Shaping an antibody against an ArsR/SmtB family regulator

A leucine on a helix offers its greasy side chain at the heart of this binding site, with a proline one turn away and a lysine next door. It belongs to the target, a metalloregulator of the ArsR/SmtB transcription factor family.

Target sequence: MSTNAALDAAATAIANPTRRQLIEHLATGPTSVSTLAELLEVTLPAVLKQLGILERAGIVARHKTGRVVTVALVPGSLAPLQEWALQSHLFWTGHLDRFAAHVSPTRPETGPK

Starting antibody Fv: VH: QVQLVQSGAEVKKPGSSVKVSCKASGGNVKIDTNSWVRQAPGQGLEWMGWIVPNFDVTNYAQKFQGRVIITADESSNTAYMELNSLKSEDTAVYYCAKELMDEYDDDDDGDDFGREIWGQGTMVTVSS VL: DIVLTQTPLSLPVSLGDQASISCRSSQSLLTSSGRTYLHWYLQKPGQSPKLLIYKVSNRASGVPDRFSGSGSGTDFTLKISRVEAEDLGVYFCSQTTLEGTITFGAGTKLELK

Backbone model:
């Protein structure tokens, strides 16, 4: 998956409240689908659909043992989003500093009229 | 626009089986619950079961447990409902339904959004 | 098993009338999270059912604002503020348990006087 594709996947994955809650719960460790549905009090089919979106985006992976489906976060899968957000913040901080310096009067201040 | 097209009408004898197909076409159809509902002539709606294909998880109404098998083939965007040991009481129109999610719509309420589409129905007649 | 009882079973109207359809559940549908998985469908003559309202009061995509849903616990109501010819047909309420089990009411036929 290319770097831009990984960023798009991560951004899409978190653009939904239920998916964010699932990621937050899975951050504490691998969890069964039925436990996730109980924790969120969302219907089982709705949770499965949201986990499917996360899996297609490469954010989670499943493991089936018999009838039990367990889901875990894929390590590093959200890093592209984290890196983009950090770089964007540093970029805007730098532009704001240059903008502040640009609007400050310099030589024309000595010649008021 | 997504459409669900079901297989054609069938006439079956008691004790036999029927397998109804439901093909999704158009749009980018991914990660959907596929539900099956039937309606006997002049009667209301009766839920039979659903499948979430990506996780291969099914849930069947207790009335049909042991007689119904719901499957899906993601490569062809087709779901199937097979009902075994048919009885005359199984004469009905069989519908498939699919819930669609817009992955980019962050205005969803965090649960399913109300984009649900239904196939045209498949009449199954069971008579001796 | 959750039983949904609709009243009336037949509702004759004139075009332009306000219509009101009741759905009563044998058990409270309120979850501890405050969510209620009560939905409304319309089946027009010769057509498949279509979702109108989900989770009590949310209109499905493309549903006109003359349709509104309300209620809580065990008692739910669908209202049509001005009946149009395209609104005729059978209305079903439906519920989904957290485990994903679905039941339907028996239906209410909205028909011309």
């Amino acid at each position: 998956m290319s770097t831009n594709a990984a960023l798009d996947a991560a951004a899409t994955a978190i653009a939904n409240p239920t998916r964010r809650q699932l990621i937050e719960h899975l951050a504490t460790g691998p969890t069964s689908v039925s436990t996730l549905a109980e924790l969120l009090e969302v219907t089982l089919p709705a949770v499965l659909k949201q986990l499917g979106i996360l899996e297609r985006a490469g954010i989670v992976a499943r493991h089936k043992t018999g009838r039990v489906v367990t889901v875990a976060l894929v390590p590093g899968s959200l890093a592209p989003l984290q890196e983009w957000a950090l770089q964007s913040h540093l970029f805007w901080t730098g532009h704001l500093d240059r903008f502040a310096a640009h609007v400050s009067p310099t030589r024309p201040e000595t010649g008021p009229k | 626009q997504v459409q669900l097209v079901q297989s054609g009408a069938e006439v079956k004898k008691p004790g036999s089986s029927v397998k109804v197909s439901c093909k999704a076409s158009g749009g980018n159809v991914k990660i959907d619950t596929n539900s099956w509902v039937r309606q006997a002539p002049g009667q209301g709606l009766e839920w039979m079961g659903w499948i979430v294909p990506n996780f291969d998880v099914t849930n069947y109404a207790q009335k049909f447990q042991g007689r119904v098998i719901i499957t899906a083939d993601e490569s062809s965007n087709t779901a199937y409902m097979e009902l075994n040991s048919l009885k005359s009481e199984d004469t009905a129109v069989y519908y498939c339904a699919k819930e669609l999610m817009d992955e980019y719509d962050d205005d969803d309420d965090g649960d399913d959004f109300g984009r649900e589409i239904w196939g045209q129905g498949t009449m199954v007649t069971v008579s001796s | 098993d959750i039983v949904l009882t609709q009243t009336p079973l037949s509702l004759p109207v004139s075009l332009g009338d306000q219509a009101s359809i009741s759905c009563r559940s044998s058990q409270s549908l309120l979850t501890s999270s405050g969510r209620t998985y009560l939905h409304w469908y319309l089946q027009k003559p010769g057509q498949s059912p279509k979702l109108l309202i989900y989770k009590v009061s949310n209109r499905a995509s493309g549903v006109p604002d003359r349709f509104s849903g309300s209620g809580s616990g065990t008692d739910f109501t669908l209202k049509i503020s001005r009946v149009e010819a395209e609104d005729l047909g059978v209305y079903f309420c439906s519920q989904t348990t957290l485990e994903g089990t679905i039941t339907f009411g028996a239906g209410t036929k909205l028909e011309l006087k």

All structures and binding effects here are computed estimates that only experiments could confirm. Binder residues are marked HC for heavy chain or LC for light chain, and unmarked residues are the target's. Numbering is sequential along each chain.

The leucine is L48, and at the start the HC CDR2 loop gathers around it. HC CDR3 reaches the basic residues K49 and R56, while the LC follows the target from E41 to L44.

What is the likely effect of HC T33L? Likely a gain in binding. The threonine, in CDR1, has no lasting contact with the target, whereas leucine rests against P45. A longer, nonpolar side chain plausibly closes the gap to the proline ring. This design becomes the current lead.

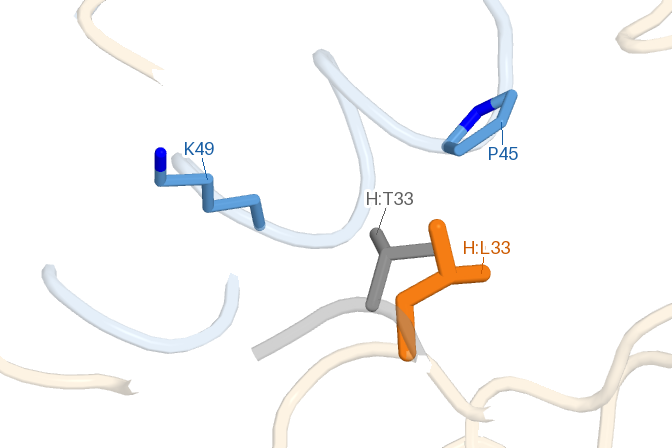
HC T33L near target P45 and K49, with the old side chain gray, the new one orange and target residues blue. Throughout, dashed lines are the polar contacts of just the one model drawn; the text counts only contacts that most of the models share.

Suppose we introduce HC D32I+E103F: what happens to binding? Predicted binding stays put. HC I32 reaches K49, where the aspartate had no stable partner, and HC 103 in CDR3 trades contact with I53 for R56. New polar contacts appear elsewhere, including a salt bridge from HC D108 to K49, but they bring no net benefit, and the pair is dropped.

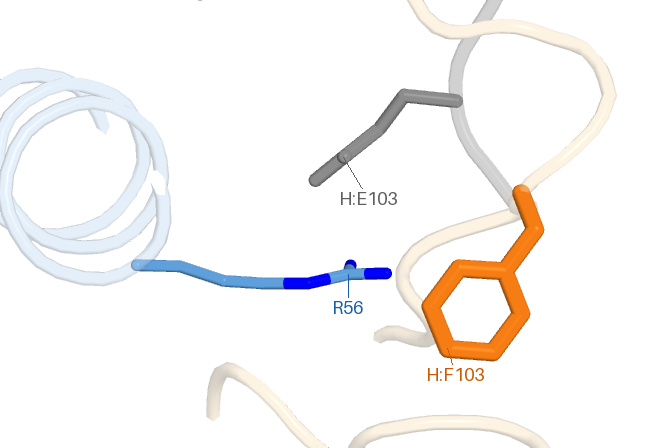
HC E103F beside target R56, with the old binder laid onto the new pose.

Does HC K30R strengthen or weaken the complex? It is predicted to do neither. Lysine and arginine at this CDR1 position both lie against R56, and both put a positive charge next to another. The change preserves that chemistry, and the current lead stands.

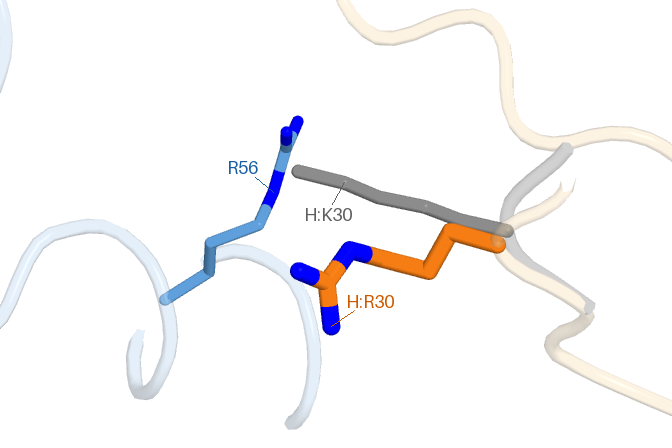
HC K30R beside target R56.

Imagine a binder that differs from the current lead only by HC W50V. How would its affinity compare? Its predicted affinity is far lower. The CDR2 tryptophan covers L44 and P45, and with valine the binder cannot be placed reliably, so the new contacts are unknown. A small branched side chain probably cannot replace the broad ring. The tryptophan stays.

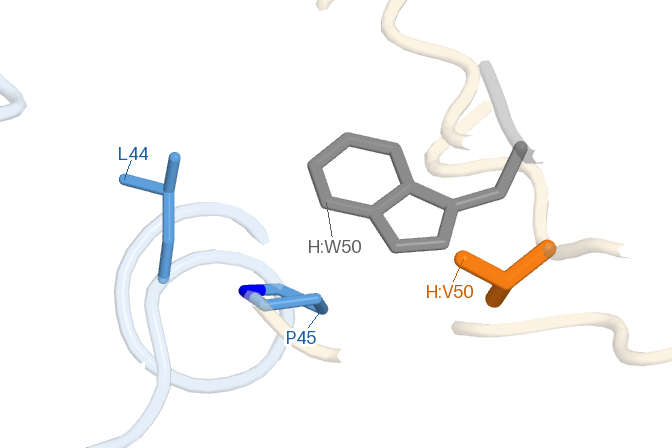
HC W50V with target L44 and P45.

Does LC Y37F compromise recognition of the target? No, modelled recognition is unaffected. Either ring at this CDR1 position leans on T43, suggesting that the hydroxyl is dispensable. HC D108 and HC D111 pick up hydrogen bonds without improving the outcome, and the change is not kept.

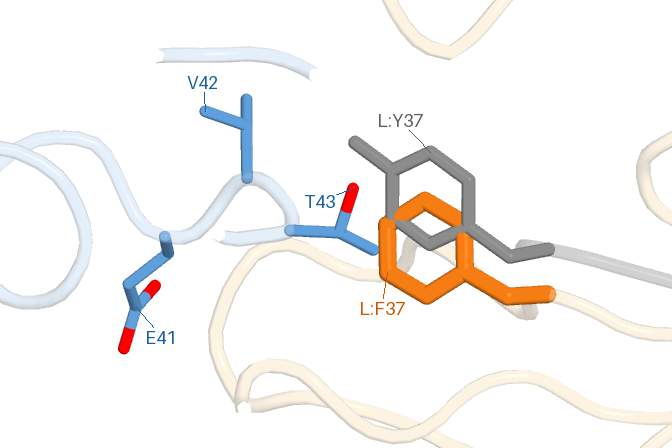
LC Y37F with target E41, V42 and T43.

Can I order HC F55W without worrying about losing binding? Going by the prediction, yes: binding should improve. The CDR2 phenylalanine sits among L48, L51, G52, R62 and V69. Tryptophan keeps those neighbours, reaches V71 and forms a hydrogen bond to the L48 backbone. Its larger ring seems to fill this mostly nonpolar patch better, and it brings an NH that phenylalanine lacks. Although the salt bridge from HC D56 to K64 is lost, this becomes the current lead.

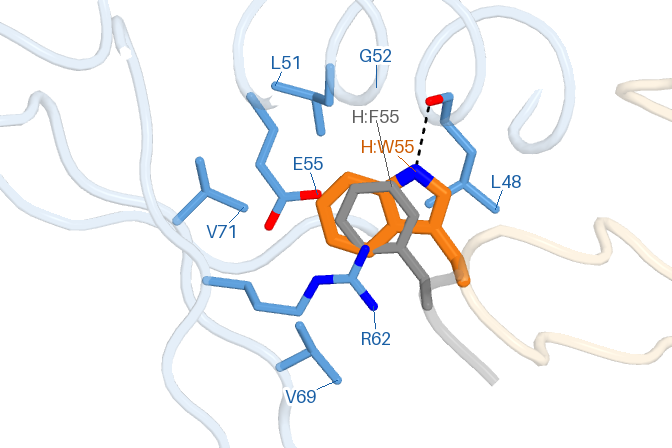
HC F55W among target L48, L51, R62, V69 and V71.

What is the likely effect of HC N54D + LC E99G? Binding is likely to gain. HC 54, in CDR2, retains its backbone hydrogen bond with R62 and, now negative, forms salt bridges with R56 and R62. LC 99, in CDR3, only grazes L44 before and after. Elsewhere HC D56 regains K64, while HC E99 loses its salt bridge to K49. Charge pairing is an attractive explanation, but the trial cannot separate the two changes. Both are carried forward.

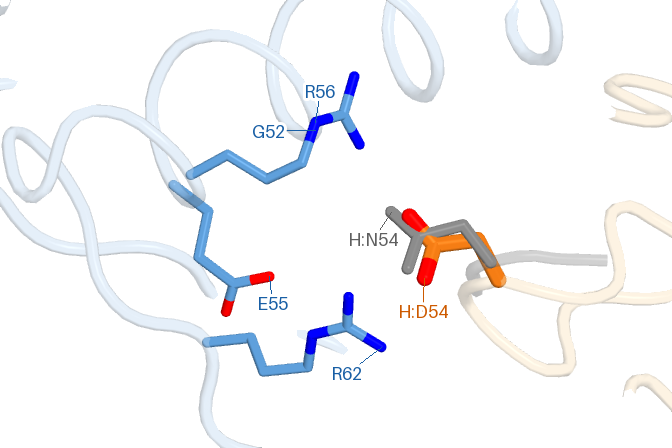
HC N54D with target G52, E55, R56 and R62.

If we introduce LC S33T, what happens to binding? It is expected to stay where it is. The CDR1 serine brushes E41, and threonine brushes L40 as well. An extra methyl group at the rim apparently buries too little to matter, so the current lead is unchanged.

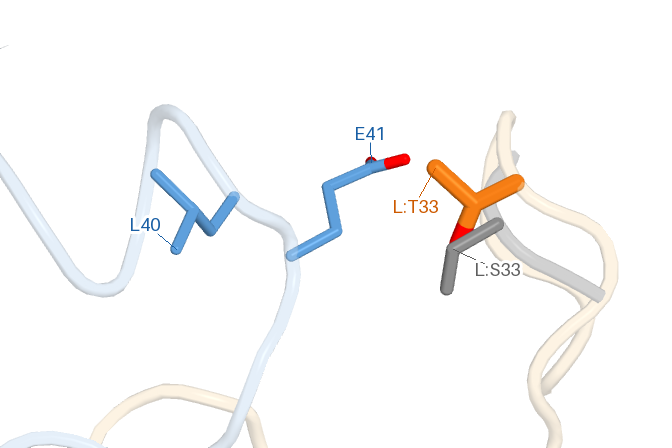
LC S33T near target L40 and E41.

Does HC Y104D+D108G tighten or loosen the complex? Neither, by the computed estimate. In this comparison HC 104 has no persistent contact as tyrosine or aspartate. Glycine at HC 108 gives up contact with P17 and a backbone hydrogen bond with T18, and merely skims N16 and T18. These CDR3 contacts appear to contribute little, and the pair is set aside.

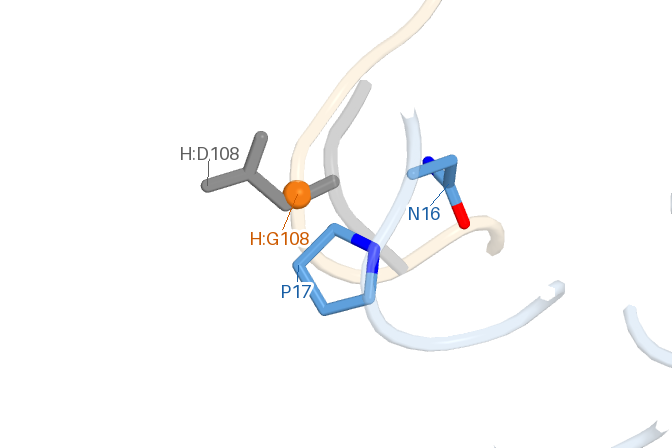
HC D108G near target N16 and P17.

Picture the current lead with HC P53A+V57M + LC S33T. How would its affinity compare? Its modelled affinity is higher. In CDR2, HC V57 meets only L48, while the longer, flexible methionine spans V33, L44 and L48. HC 53 has no steady contact in either form, and LC T33 stays at the fringe. Nearby, HC W55 gains V33 but loses G52 and its hydrogen bond to L48.

Wider nonpolar coverage is a plausible cause, especially as LC S33T alone was neutral. Yet removing a proline may also reshape the loop, so methionine cannot take sole credit. All three changes enter the current lead.

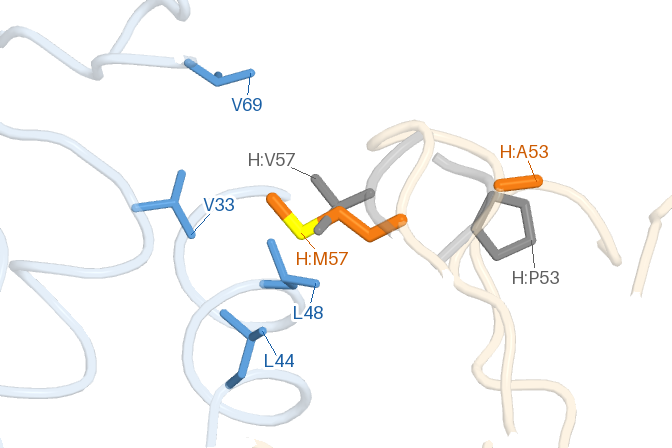
HC P53A+V57M with target V33, L44, L48 and V69.

Does HC D111N+D112K + LC T33F compromise recognition? No, recognition is predicted to be much the same. In HC CDR3, a glancing contact at position 111 becomes a hydrogen bond to T43, while HC K112 loses the aspartate's faint touch on K49. LC F33 settles against L40 and E41. Against these gains, HC I31 and HC D102 let go of R56, which may even the balance. None of the changes is kept.

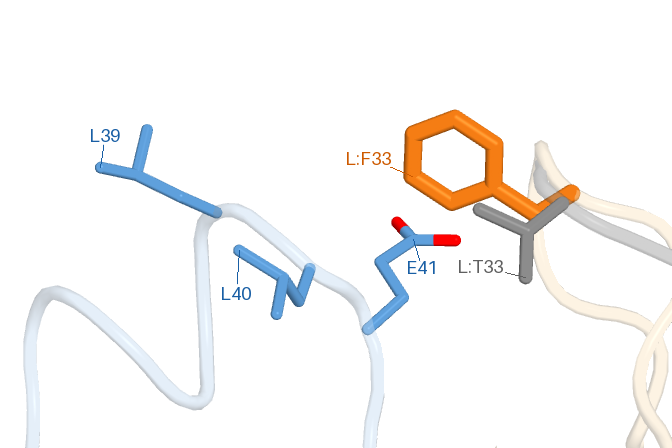
LC T33F with target L39, L40 and E41.

Could I order HC M101F+D112N without fear of losing binding? Yes, in that binding is expected to hold steady. The CDR3 methionine touches L48 and K49, whereas phenylalanine lies along K49, I53 and R56. HC N112 turns a marginal contact with K49 into a hydrogen bond, but HC D102 loses its salt bridge to R56. This looks like an even exchange, and the current lead remains.

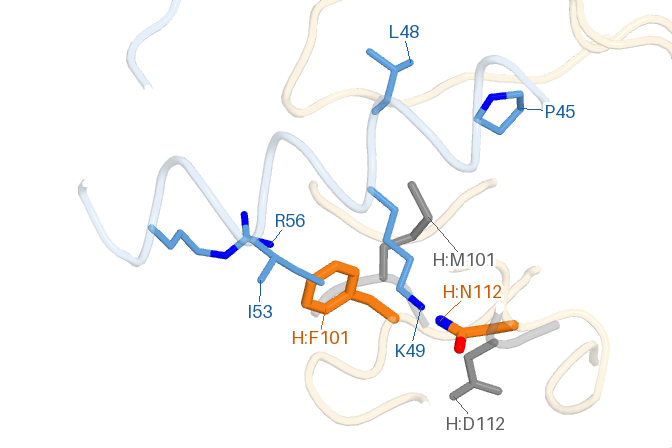
HC M101F+D112N with target L48, K49, I53 and R56.

What is the likely effect of LC G100L? Likely a large loss in binding. This CDR3 glycine only just reaches P45, and leucine finds no stable contact at all. The binder shifts on the target, parting HC D102 from R56 and HC Y104 from T12. The position may lack room for a side chain, or the loop may need a backbone shape that glycine allows. The glycine is retained.

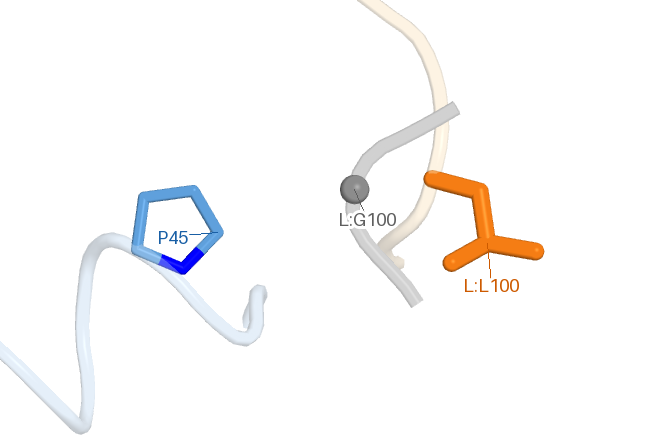
LC G100L near target P45.

Say we introduce LC T33M+R35W: what happens to binding? Computed binding stays level. In CDR1, methionine passes lightly over L40 and E41, as threonine did, and also over Q21. Tryptophan has a looser hold on V42 than the arginine had. LC S32 loses a backbone hydrogen bond with E41, while HC D106 gains a salt bridge to K49. The extra bulk seems to find no snug home, and it is not adopted.

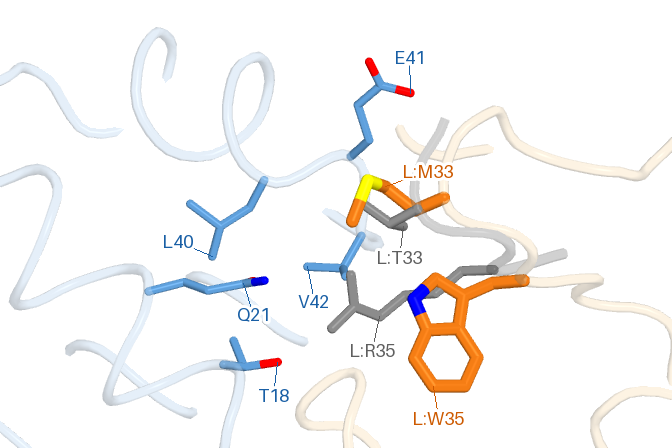
LC T33M+R35W with target Q21, L40, E41 and V42.

Does HC D108G alone strengthen or weaken the complex? The prediction is that it does neither. The aspartate now only grazes P17, and glycine is similarly loose beside N16 and P17. This agrees with the paired trial earlier and suggests that the side chain is dispensable. The current lead stays as it is.

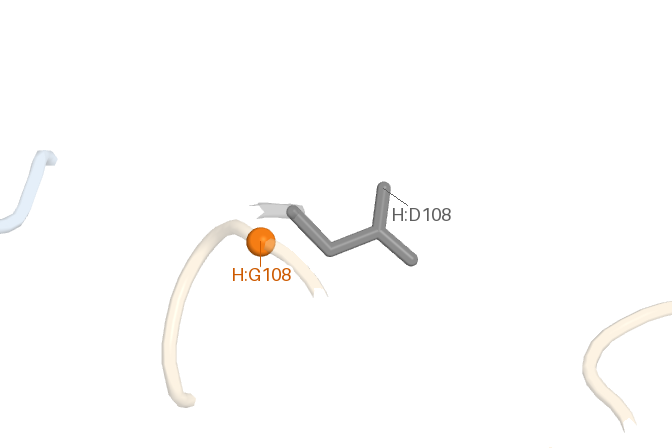
HC D108G, with no target residue close enough to be drawn.

Imagine a version that differs only by HC D102F + LC L98F. How would its affinity compare? Its expected affinity is lower. HC D102 lies against R56 in a salt bridge, whereas phenylalanine has no lasting contact. In LC CDR3, the new ring keeps E41, V42 and the backbone hydrogen bond with L44, but loses the leucine's contact with T43. HC M101 also leaves L48. Either change or both could be responsible, and both are discarded.

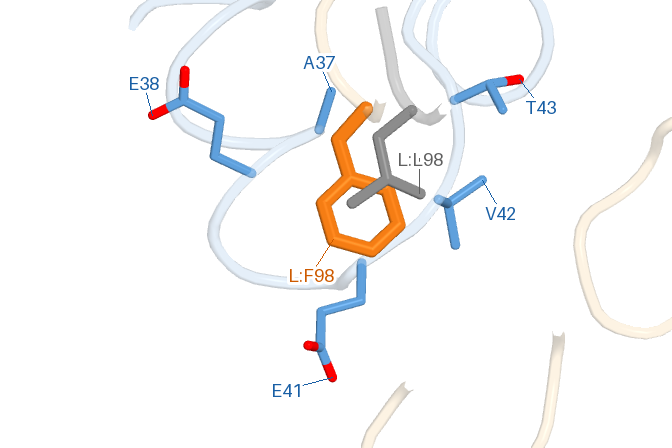
LC L98F with target E41, V42 and T43.

Does HC Y104H+D112S compromise recognition of the target? No, predicted recognition holds. Histidine meets I53 where tyrosine met T12, and serine forms a hydrogen bond to K49, which the aspartate scarcely reached. This stretch of CDR3 again seems able to swap partners at little cost or benefit, so the pair is not carried forward.

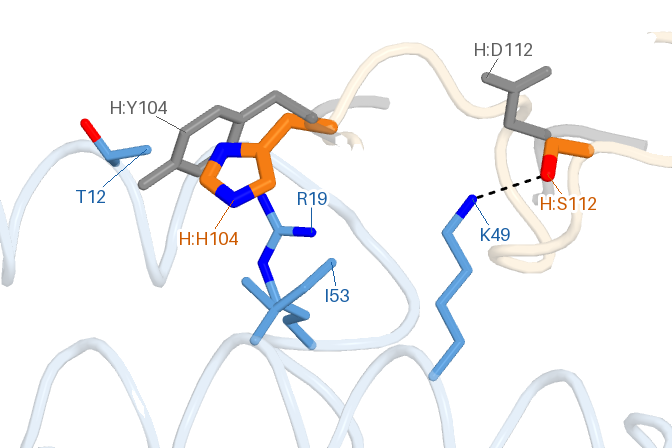
HC Y104H+D112S with target T12, R19, K49 and I53.

The best design overall carries HC T33L+P53A+N54D+F55W+V57M and LC S33T+E99G. It is predicted to bind far better than the start, and its interface is modelled with confidence.

Final sequence: VH: QVQLVQSGAEVKKPGSSVKVSCKASGGNVKIDLNSWVRQAPGQGLEWMGWIVADWDMTNYAQKFQGRVIITADESSNTAYMELNSLKSEDTAVYYCAKELMDEYDDDDDGDDFGREIWGQGTMVTVSS VL: DIVLTQTPLSLPVSLGDQASISCRSSQSLLTSTGRTYLHWYLQKPGQSPKLLIYKVSNRASGVPDRFSGSGSGTDFTLKISRVEAEDLGVYFCSQTTLGGTITFGAGTKLELK

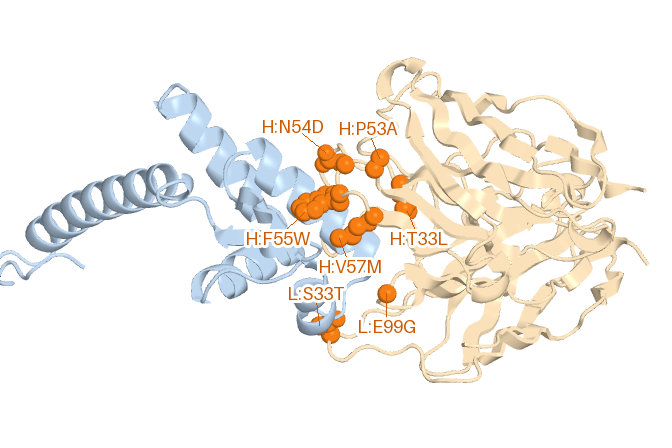
The whole final complex, with the target pale blue, the binder pale orange and side chains that differ from the start as orange spheres.

What, then, does this target want? The predictions favor generous nonpolar coverage of L44, P45, L48 and the neighbouring V33, L51, V69 and V71. The clearest evidence is for leucine at HC 33 and tryptophan at HC 50 and HC 55, each examined in a trial of its own. Methionine at HC 57 fits the pattern, although it arrives with other changes.

Around that core, the favored design sets aspartates against basic residues: HC D54 with R62, HC D56 with K64 and HC D102 with R56. LC L98 lies along E41 to T43 and forms a backbone hydrogen bond with L44. The separate worth of these contacts is untested, but they are sensible to preserve.

The predictions give little reward for extra bulk at LC 33 and LC 35, or for the changes tried from HC 103 to HC 112, even when new contacts appear. They argue against shrinking HC W50 to valine, putting phenylalanine at HC 102 and LC 98 together, and replacing LC G100 with a bulky residue such as leucine.